# Mutating a minibinder against UPF0235 protein TPL01_18150

The target was UPF0235 protein TPL01_18150 from Sulfuriferula.

Target sequence: MALTWFKTSGDSVQLFLHIQPGAKTTEIAGVHGDALKIRIAAAATEGKANAVLRTFIARTLGVSVRCVQIRSGEKGRRKILEIASLDDAAIQKLEQMGSGHGESA

Starting binder sequence: SEEDLSELKQIFIEIFEGVETREEMAEKAEKLGKILAKYSEKVRKFFKFAMDIFLALLSGDPPKKLTEADVAAIFEIAIEELEKEEQ

Modelled complex:
């Protein structure tokens, strides 16, 4: 099976992310290896980048931020997020997140 | 109290829902900041943290205005981070 930046686990999905804090804009930068690269327009201090990341993912997927939890890498740039109770529509949005920016550096 | 937090959350939603630009955000933040100046340092720290998140989201791609869900999410995240500081 080819590597993907997300995988399902029961009723939840785990996202494998690479975070670039301190950017000018919060945006998806594309799939990079086994992770989705996301630029975050916030400093990597005191949970600000994590807060922006959770909110951005929830907004993009149309789910509650309470459904978006950081399971690994809270202080690092490589993070695993777990998103609970995704439906098919949210999974489609998730797949779209990886397709539009795959060539970004 | 929980009732005070619920009321504050609703005020946040009413003030910031529909904000589209950083300038509009700054104007509303200034007005709310004057109201919150009477409250504790904990409340002021919460407000500053939440405003930083709002600004970061307004710089996103694609840009779009803040929804009720966006404001509610930011409020809840800011509460979570404030609670971590108390430990």
């Amino acid at each position: 099976m080819a590597l993907t930046w997300f995988k399902t686990s029961g009723d939840s999905v785990q996202l494998f992310l690479h975070i670039q804090p301190g950017a000018k804009t919060t945006e998806i930068a594309g799939v990079h290896g086994d992770a989705l690269k996301i630029r975050i327009a916030a400093a990597a201090t005191e949970g600000k980048a994590n807060a922006v990341l959770r909110t951005f993912i929830a907004r993009t997927l149309g789910v509650s931020v309470r459904c978006v939890q950081i399971r690994s890498g809270e202080k690092g740039r490589r993070k695993i997020l777990e998103i609970a109770s995704l439906d098919d529509a949210a999974i489609q949005k998730l797949e779209q997140m990886g397709s539009g920016h795959g060539e970004s550096a | 109290s929980e009732e005070d937090l619920s009321e504050l959350k609703q005020i946040f939603i009413e003030i910031f829902e529909g904000v589209e630009t950083r300038e509009e955000m700054a104007e509303k933040a200034e007005k709310l900041g004057k109201i919150l100046a009477k409250y504790s340092e904990k409340v002021r720290k919460f407000f500053k943290f939440a405003m930083d998140i709002f600004l970061a989201l307004l710089s996103g791609d694609p840009p779009k205005k803040l929804t009720e869900a966006d404001v509610a999410a930011i409020f809840e995240i800011a509460i979570e981070e404030l609670e971590k500081e108390e430990q």

All structures and binding outcomes here were computed, and none was checked by experiment.

## Step 1: I53→Y, A73→Q and E80→Y

In the starting binder, I53 on helix 3 rested against target A51 and V52. On helix 4, A73 touched target V65, and E80 formed a salt bridge with target R54.

The three mutations together were computed to be unfavorable, so the starting design remained the running best. No reliable binding pose emerged. Crowding from the larger side chains and removal of the salt bridge were both plausible causes.

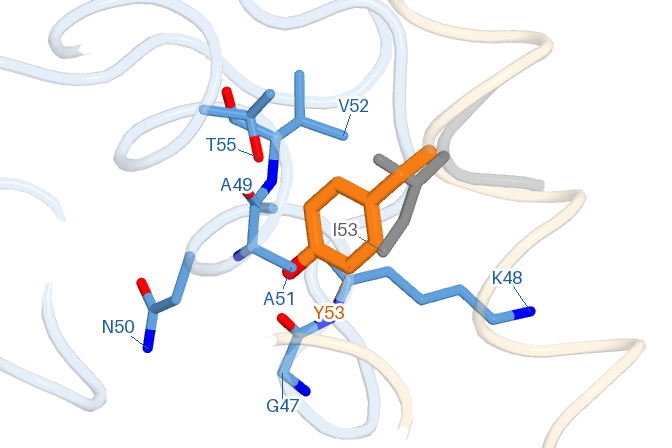
I53→Y overlaid on the earlier pose near target A51, V52 and T55, with the old side chain gray, the new one orange and target residues blue. Only one of the repeated predictions is pictured each time, with dashes for its possible hydrogen bonds; the description keeps to bonds found in a majority of the models.

## Step 2: I77→V

Binder I77, on helix 4, lay against target A51, R54, T55 and V65. Trimming it to valine was predicted to boost binding, and the variant became the running best.

V77 kept only the contact with A51, but binder E81 now packed against target A51 and made a salt bridge with target R54. Binder K64 lost a backbone hydrogen bond with target R59, and binder K84 came near the similarly charged R54. The smaller side chain may have let helix 4 settle into a better position overall.

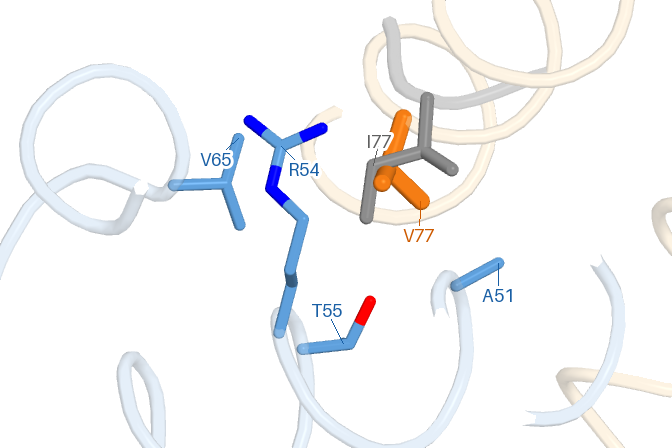
I77→V among target A51, R54, T55 and V65.

## Step 3: L57→V, E76→S and V77→Q

Binder L57 on helix 3 packed against target T55 and F56. On helix 4, E76 paired with target R66, and V77 touched target A51.

The predicted effect was strongly negative, and the mutations were dropped. The variant could not be placed on the target with confidence. Shortening a hydrophobic contact, removing a salt bridge and putting a polar amide at a packing position could each have contributed.

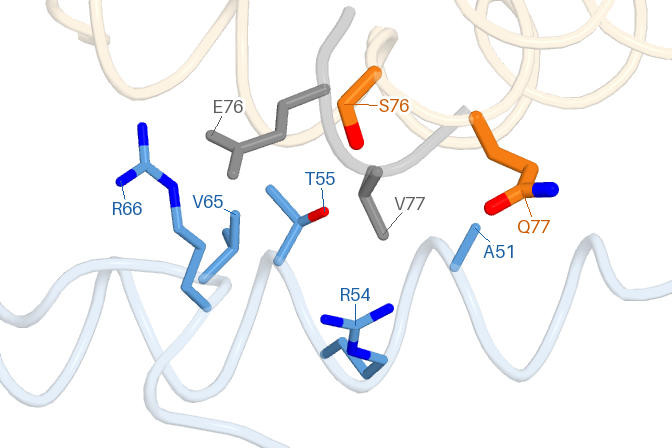
V77→Q and E76→S superimposed on the earlier pose, with target A51, R54, V65 and R66.

## Step 4: L66→F

L66, in the binder loop between helices 3 and 4, only grazed target R59. With phenylalanine there, the modelled interface improved, and the mutation was carried forward.

F66 packed against R59, probably because a flat aromatic ring offers arginine a broader surface than leucine does. Elsewhere, binder S59 gained a hydrogen bond to the backbone of target T26, while binder F49 lost contact with target A51.

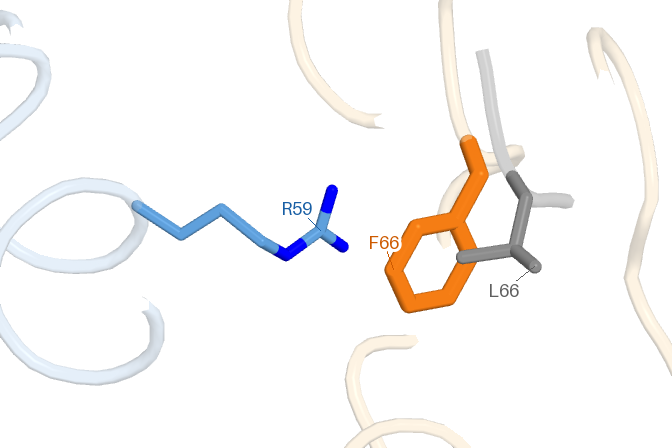
L66→F beside target R59.

## Step 5: F66→L and V77→F

This step returned binder F66, which lay against target R59, to leucine. It also enlarged V77, which by then touched target A51, R54 and V65.

The pair was predicted to be highly deleterious and was discarded, with no dependable pose to inspect. The variant differed from the step 2 design only by F77, so the likely cause was a ring too bulky for that site.

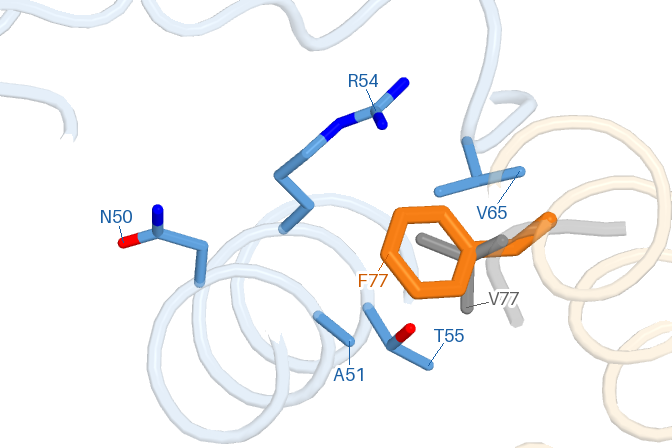
V77→F with target N50, A51, R54, T55 and V65.

## Step 6: K64→S and A73→V

Binder loop residue K64 made only marginal contact with target R59, while A73 on helix 4 sat against target V65. Mutating both was predicted to diminish binding sharply, and the running best stayed unchanged.

The binder's placement became uncertain, leaving no contacts to explain the result. Valine branches close to the backbone and may have fitted poorly at position 73, but the loop mutation could also have been responsible.

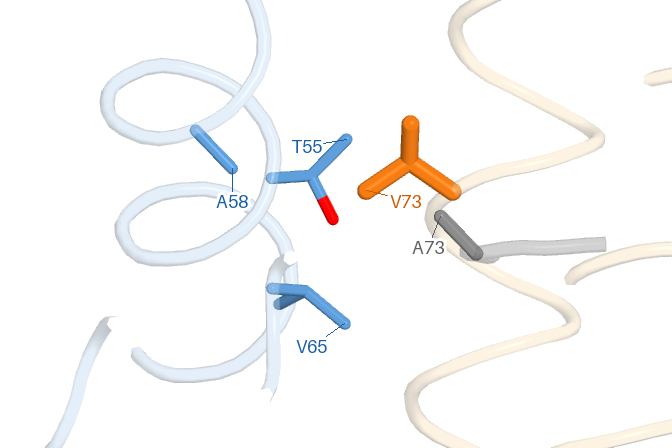
A73→V near target T55, A58 and V65.

## Step 7: G60→P

Binder G60, in the loop after helix 3, brushed target T25 and T26. Proline here was computed to be very unfavorable and was not kept.

No convincing complex was found. Glycine can adopt backbone angles that proline cannot, so the mutation may have distorted the turn next to this target loop.

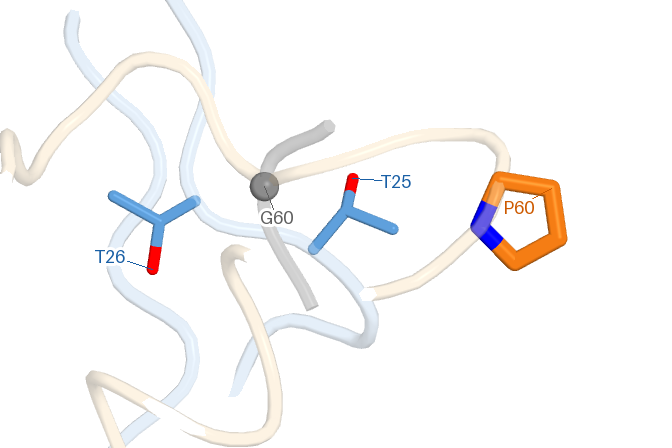
G60→P laid onto the earlier pose beside target T25 and T26.

## Step 8: I74→L, V77→Q and E85→W

All three positions were on binder helix 4. I74 lightly touched target T55, and V77 packed against target A51, R54 and V65. E85 lay against target E46, despite their shared negative charge, and hydrogen-bonded to the backbone of target G47.

The modelled interface deteriorated severely, and the variant was set aside without a trustworthy pose. As in step 3, it contained Q77, which suggested that a polar side chain suited this site poorly, although neither step isolated it.

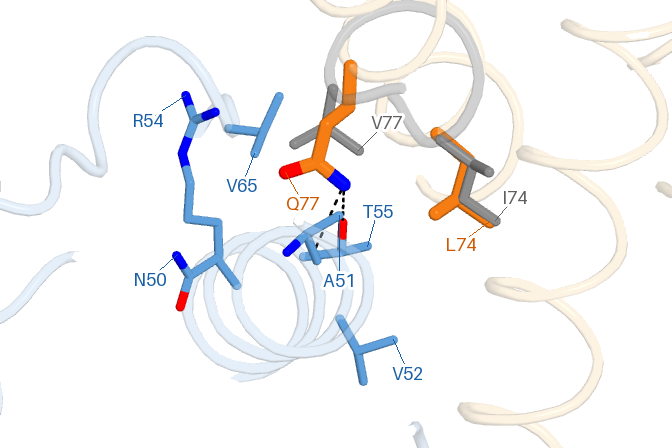
V77→Q and I74→L facing target A51, R54, T55 and V65.

## Step 9: K64→I and V77→I

Isoleucine replaced both binder K64, at the edge of target R59, and binder V77, which contacted target A51, R54 and V65. The predicted effect was negative, so the step 4 design remained the running best.

I64 packed against R59, and I77 kept the same partners as valine, so the contacts did not explain the decline. It was consistent with the preference for valine in step 2, though I64 may have shared the cost.

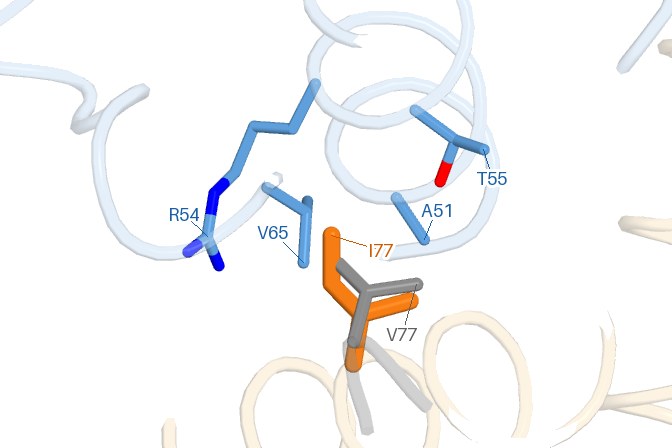
V77→I against target A51, R54, T55 and V65.

## Step 10: I53→V

Binder I53 on helix 3 packed against target A51 and V52. Shortening it to valine was predicted to be roughly neutral, and the running best kept its isoleucine.

V53 reached the same target residues, suggesting that isoleucine's extra carbon added little.

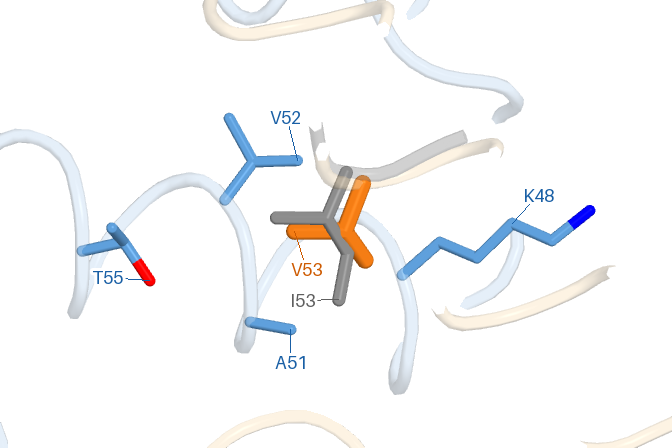
I53→V next to target K48, A51, V52 and T55.

## Step 11: I53→V, A73→E and E85→A

The mutation of binder I53, over target A51 and V52, was now combined with two on helix 4. There, A73 touched target V65, while E85 sat against target E46 and hydrogen-bonded to the backbone of target G47.

This combination was computed to be favorable, and all three mutations entered the running best. V53 kept its partners, and E73 added a hydrogen bond to target S64 while still packing against V65. A85 gave up the bond to G47 but touched E46 without charge repulsion. Since V53 alone had been about neutral, the gain probably came from the new hydrogen bond, the relieved repulsion or both.

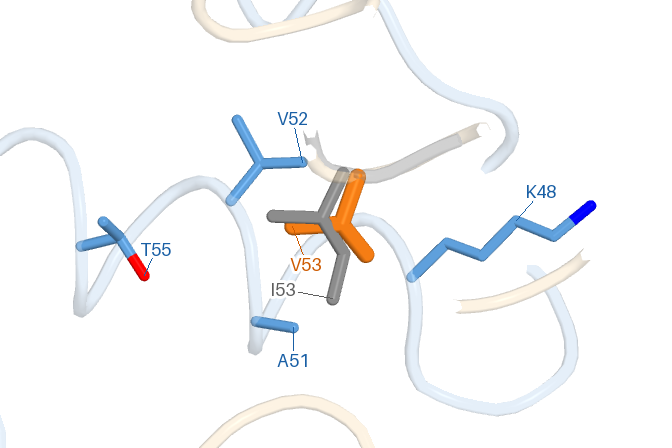
The I53→V mutation of this variant, with target K48, A51, V52 and T55.

## Step 12: L57→Y and D61→E

Binder L57 on helix 3 nestled among target V52, T55 and F56, whereas loop residue D61 had no persistent target contact. Together the mutations were predicted to diminish binding greatly, and neither was retained.

Y57 touched target T55 and R59, no longer reaching V52 or F56, and E61 remained unengaged. Binder V53 lost target V52, and binder A56 and S59 lost their hydrogen bonds to target T26. The ring probably did not fit the leucine's space and displaced the end of helix 3.

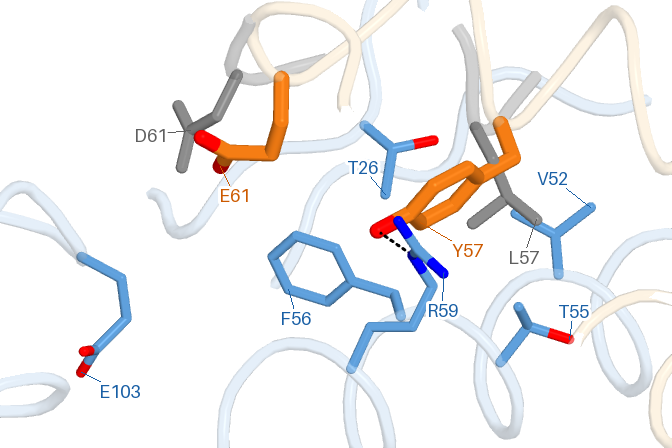
L57→Y and D61→E with target T26, V52, T55, F56 and R59.

## Step 13: L57→F

Here binder L57, with its contacts to target V52, T55 and F56, was mutated alone. The modelled interface deteriorated badly, and leucine stayed.

Like tyrosine, F57 lay against target T55 and R59, and it also made a backbone hydrogen bond with R59. Binder V53 again lost target V52, while binder A56 lost its hydrogen bond to target T26 and its packing against target A41. This pointed to aromatic bulk as the problem, since neither a hydroxyl nor a mutation at position 61 was needed to produce it.

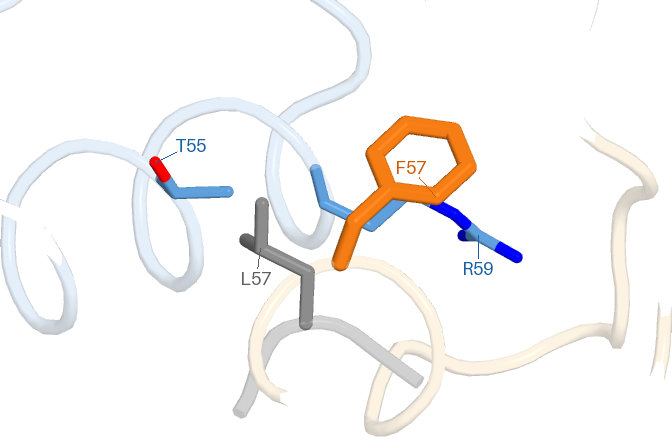
L57→F near target T55 and R59, with the old binder overlaid on the new pose.

## Step 14: E81→D

Binder E81 on helix 4 packed against target G47, N50 and A51 and formed a salt bridge with target R54, though it also lay near the negative target E74. Aspartate was predicted to be strongly deleterious and was rejected.

D81 merely skimmed G47, and the salt bridge was gone. Binder V53, F66 and V77 lost contact with target A51, R59 and R54, respectively, although binder F49 regained A51. Charge alone seemed insufficient: glutamate's length was probably needed to reach R54 and cover the neighboring surface.

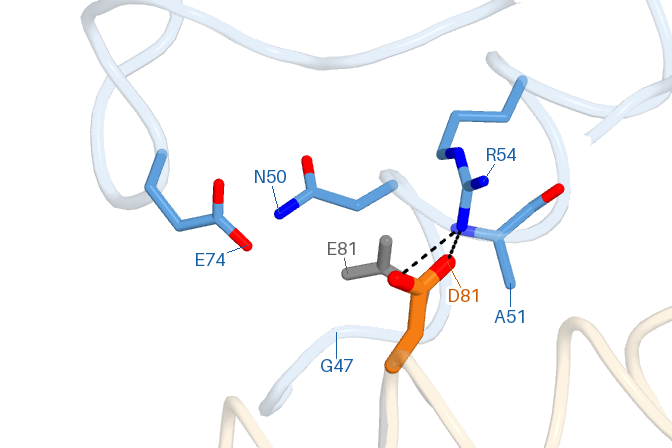
E81→D among target G47, N50, A51, R54 and E74.

## Step 15: V53→F

Binder V53 on helix 3 sat against target A51 and V52. Phenylalanine had a large negative predicted effect, so valine was retained.

The variant had no well-defined pose. Valine and isoleucine had been interchangeable, and tyrosine had been part of the unfavorable step 1 variant, so the space against this target helix was probably too tight for a ring.

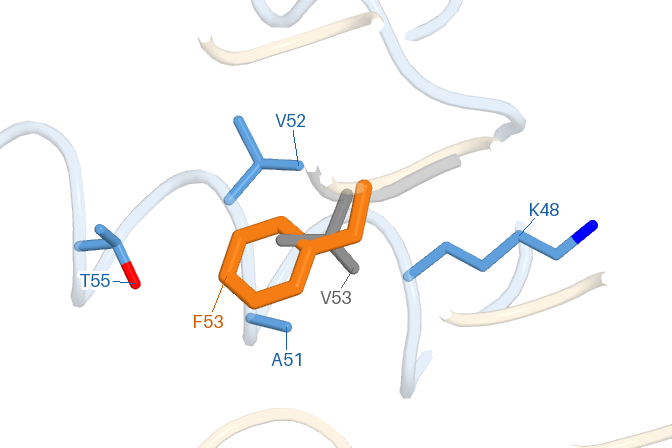
V53→F opposite target K48, A51, V52 and T55.

## Step 16: L55→A and S59→P

Binder L55 on helix 3 had no lasting contact with the target, while S59 in the following loop hydrogen-bonded to the backbone of target T26. The pair was predicted to be beneficial and became part of the running best.

Neither new residue steadily touched the target. However, binder R22 on helix 2 gained a hydrogen bond to the backbone of target K24, and binder V53 added packing against target K48. The benefit was probably indirect, perhaps through a stiffer loop or shifted helices, and could not be assigned to either mutation.

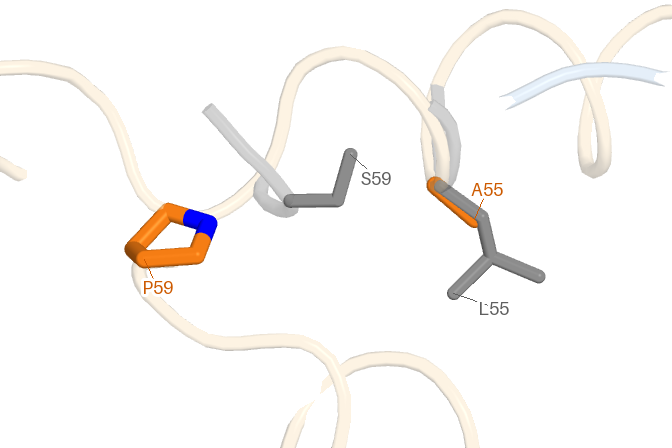
S59→P and L55→A, with the old binder superimposed on the new pose.

## Step 17: I74→H and F75→L

On binder helix 4, I74 just reached target T55, and F75 made no consistent target contact. The double mutation was computed to be unfavorable and was left behind.

H74 packed against T55, while L75 stayed out of the interface, so the contacts offered no explanation. Replacing two hydrophobic residues may have weakened the binder's own core.

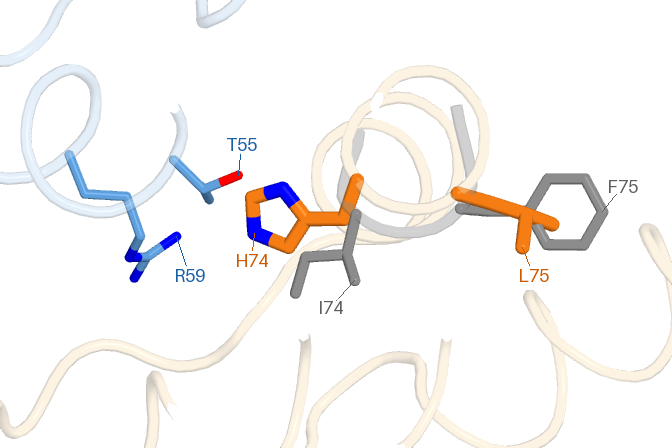
I74→H and F75→L with target T55 and R59.

## Step 18: E76→N

Binder E76 on helix 4 by now had only a glancing contact with target R66. With asparagine, the modelled interface was essentially unchanged, and the running best kept E76.

N76 made no stable target contact. The salt bridge seen at this position in an earlier design was apparently dispensable here.

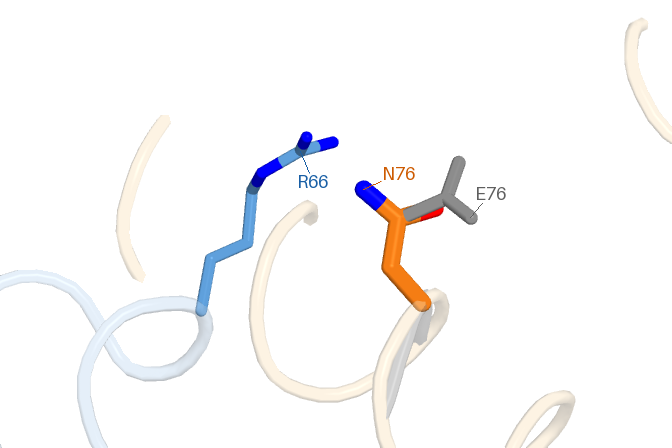
E76→N near target R66.

## Step 19: K64→P and D70→E

Both binder residues faced target R59: K64 grazed it from the loop, and D70 formed a salt bridge with it from helix 4. The predicted effect was strongly negative, and the running best stood.

P64 still grazed R59 and E70 kept the salt bridge, but the contacts gained in step 16, binder R22 to target K24 and binder V53 to target K48, disappeared. A constrained loop or the longer acid may have shifted the binder enough to break these distant contacts.

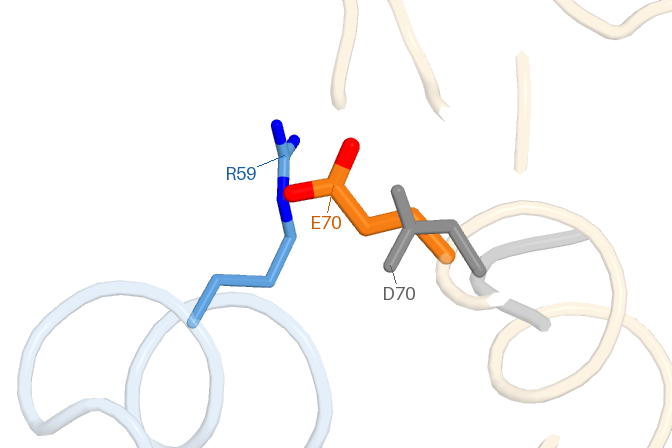
D70→E beside target R59.

## The final design

The best design overall came from step 16 and carried I53→V, L55→A, S59→P, L66→F, A73→E, I77→V and E85→A. Its interface was modelled with confidence and was predicted to be far better than the starting one.

Final binder sequence: SEEDLSELKQIFIEIFEGVETREEMAEKAEKLGKILAKYSEKVRKFFKFAMDVFAALLPGDPPKKFTEADVAEIFEVAIEELEKAEQ

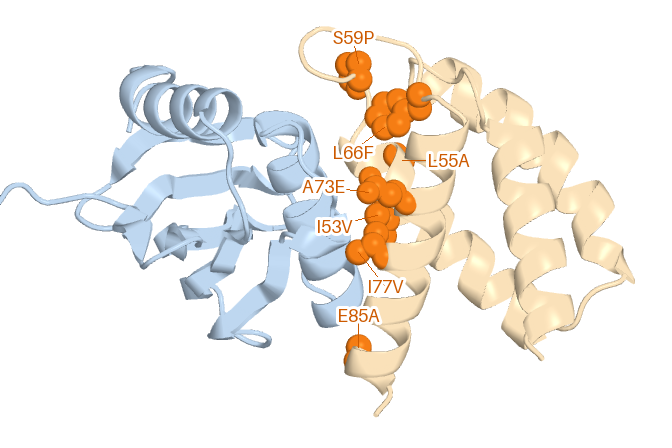
The whole final complex, with the target pale blue, the binder pale orange and side chains that differ from the start as orange spheres.

## What the predictions favored

At the center, the predictions favored modest aliphatic side chains against the target helix bearing A51, V52 and T55: valine or isoleucine at binder position 53, leucine at 57 and valine at 77. Binder F49 and A56, never mutated, extended this packing, and A56 also made a backbone hydrogen bond with target T26.

Around that patch, the favored design complemented the target's charges. Binder D52 paired with target K48, D70 with target R59, E80 and E81 with target R54, and K84 with target E74. Position 81 appeared to need glutamate's full reach, and position 66 benefited from an aromatic ring against target R59. Binder E73, hydrogen-bonded to target S64, and an uncharged A85 beside target E46 were favored in combination, as were binder A55 and P59.

The clearest things to avoid in the binder were aromatic rings at 53, 57 and 77, aspartate at 81 and proline at 60. Glutamine at 77 and replacements of K64 also accompanied poorer predicted binding, though only alongside other mutations.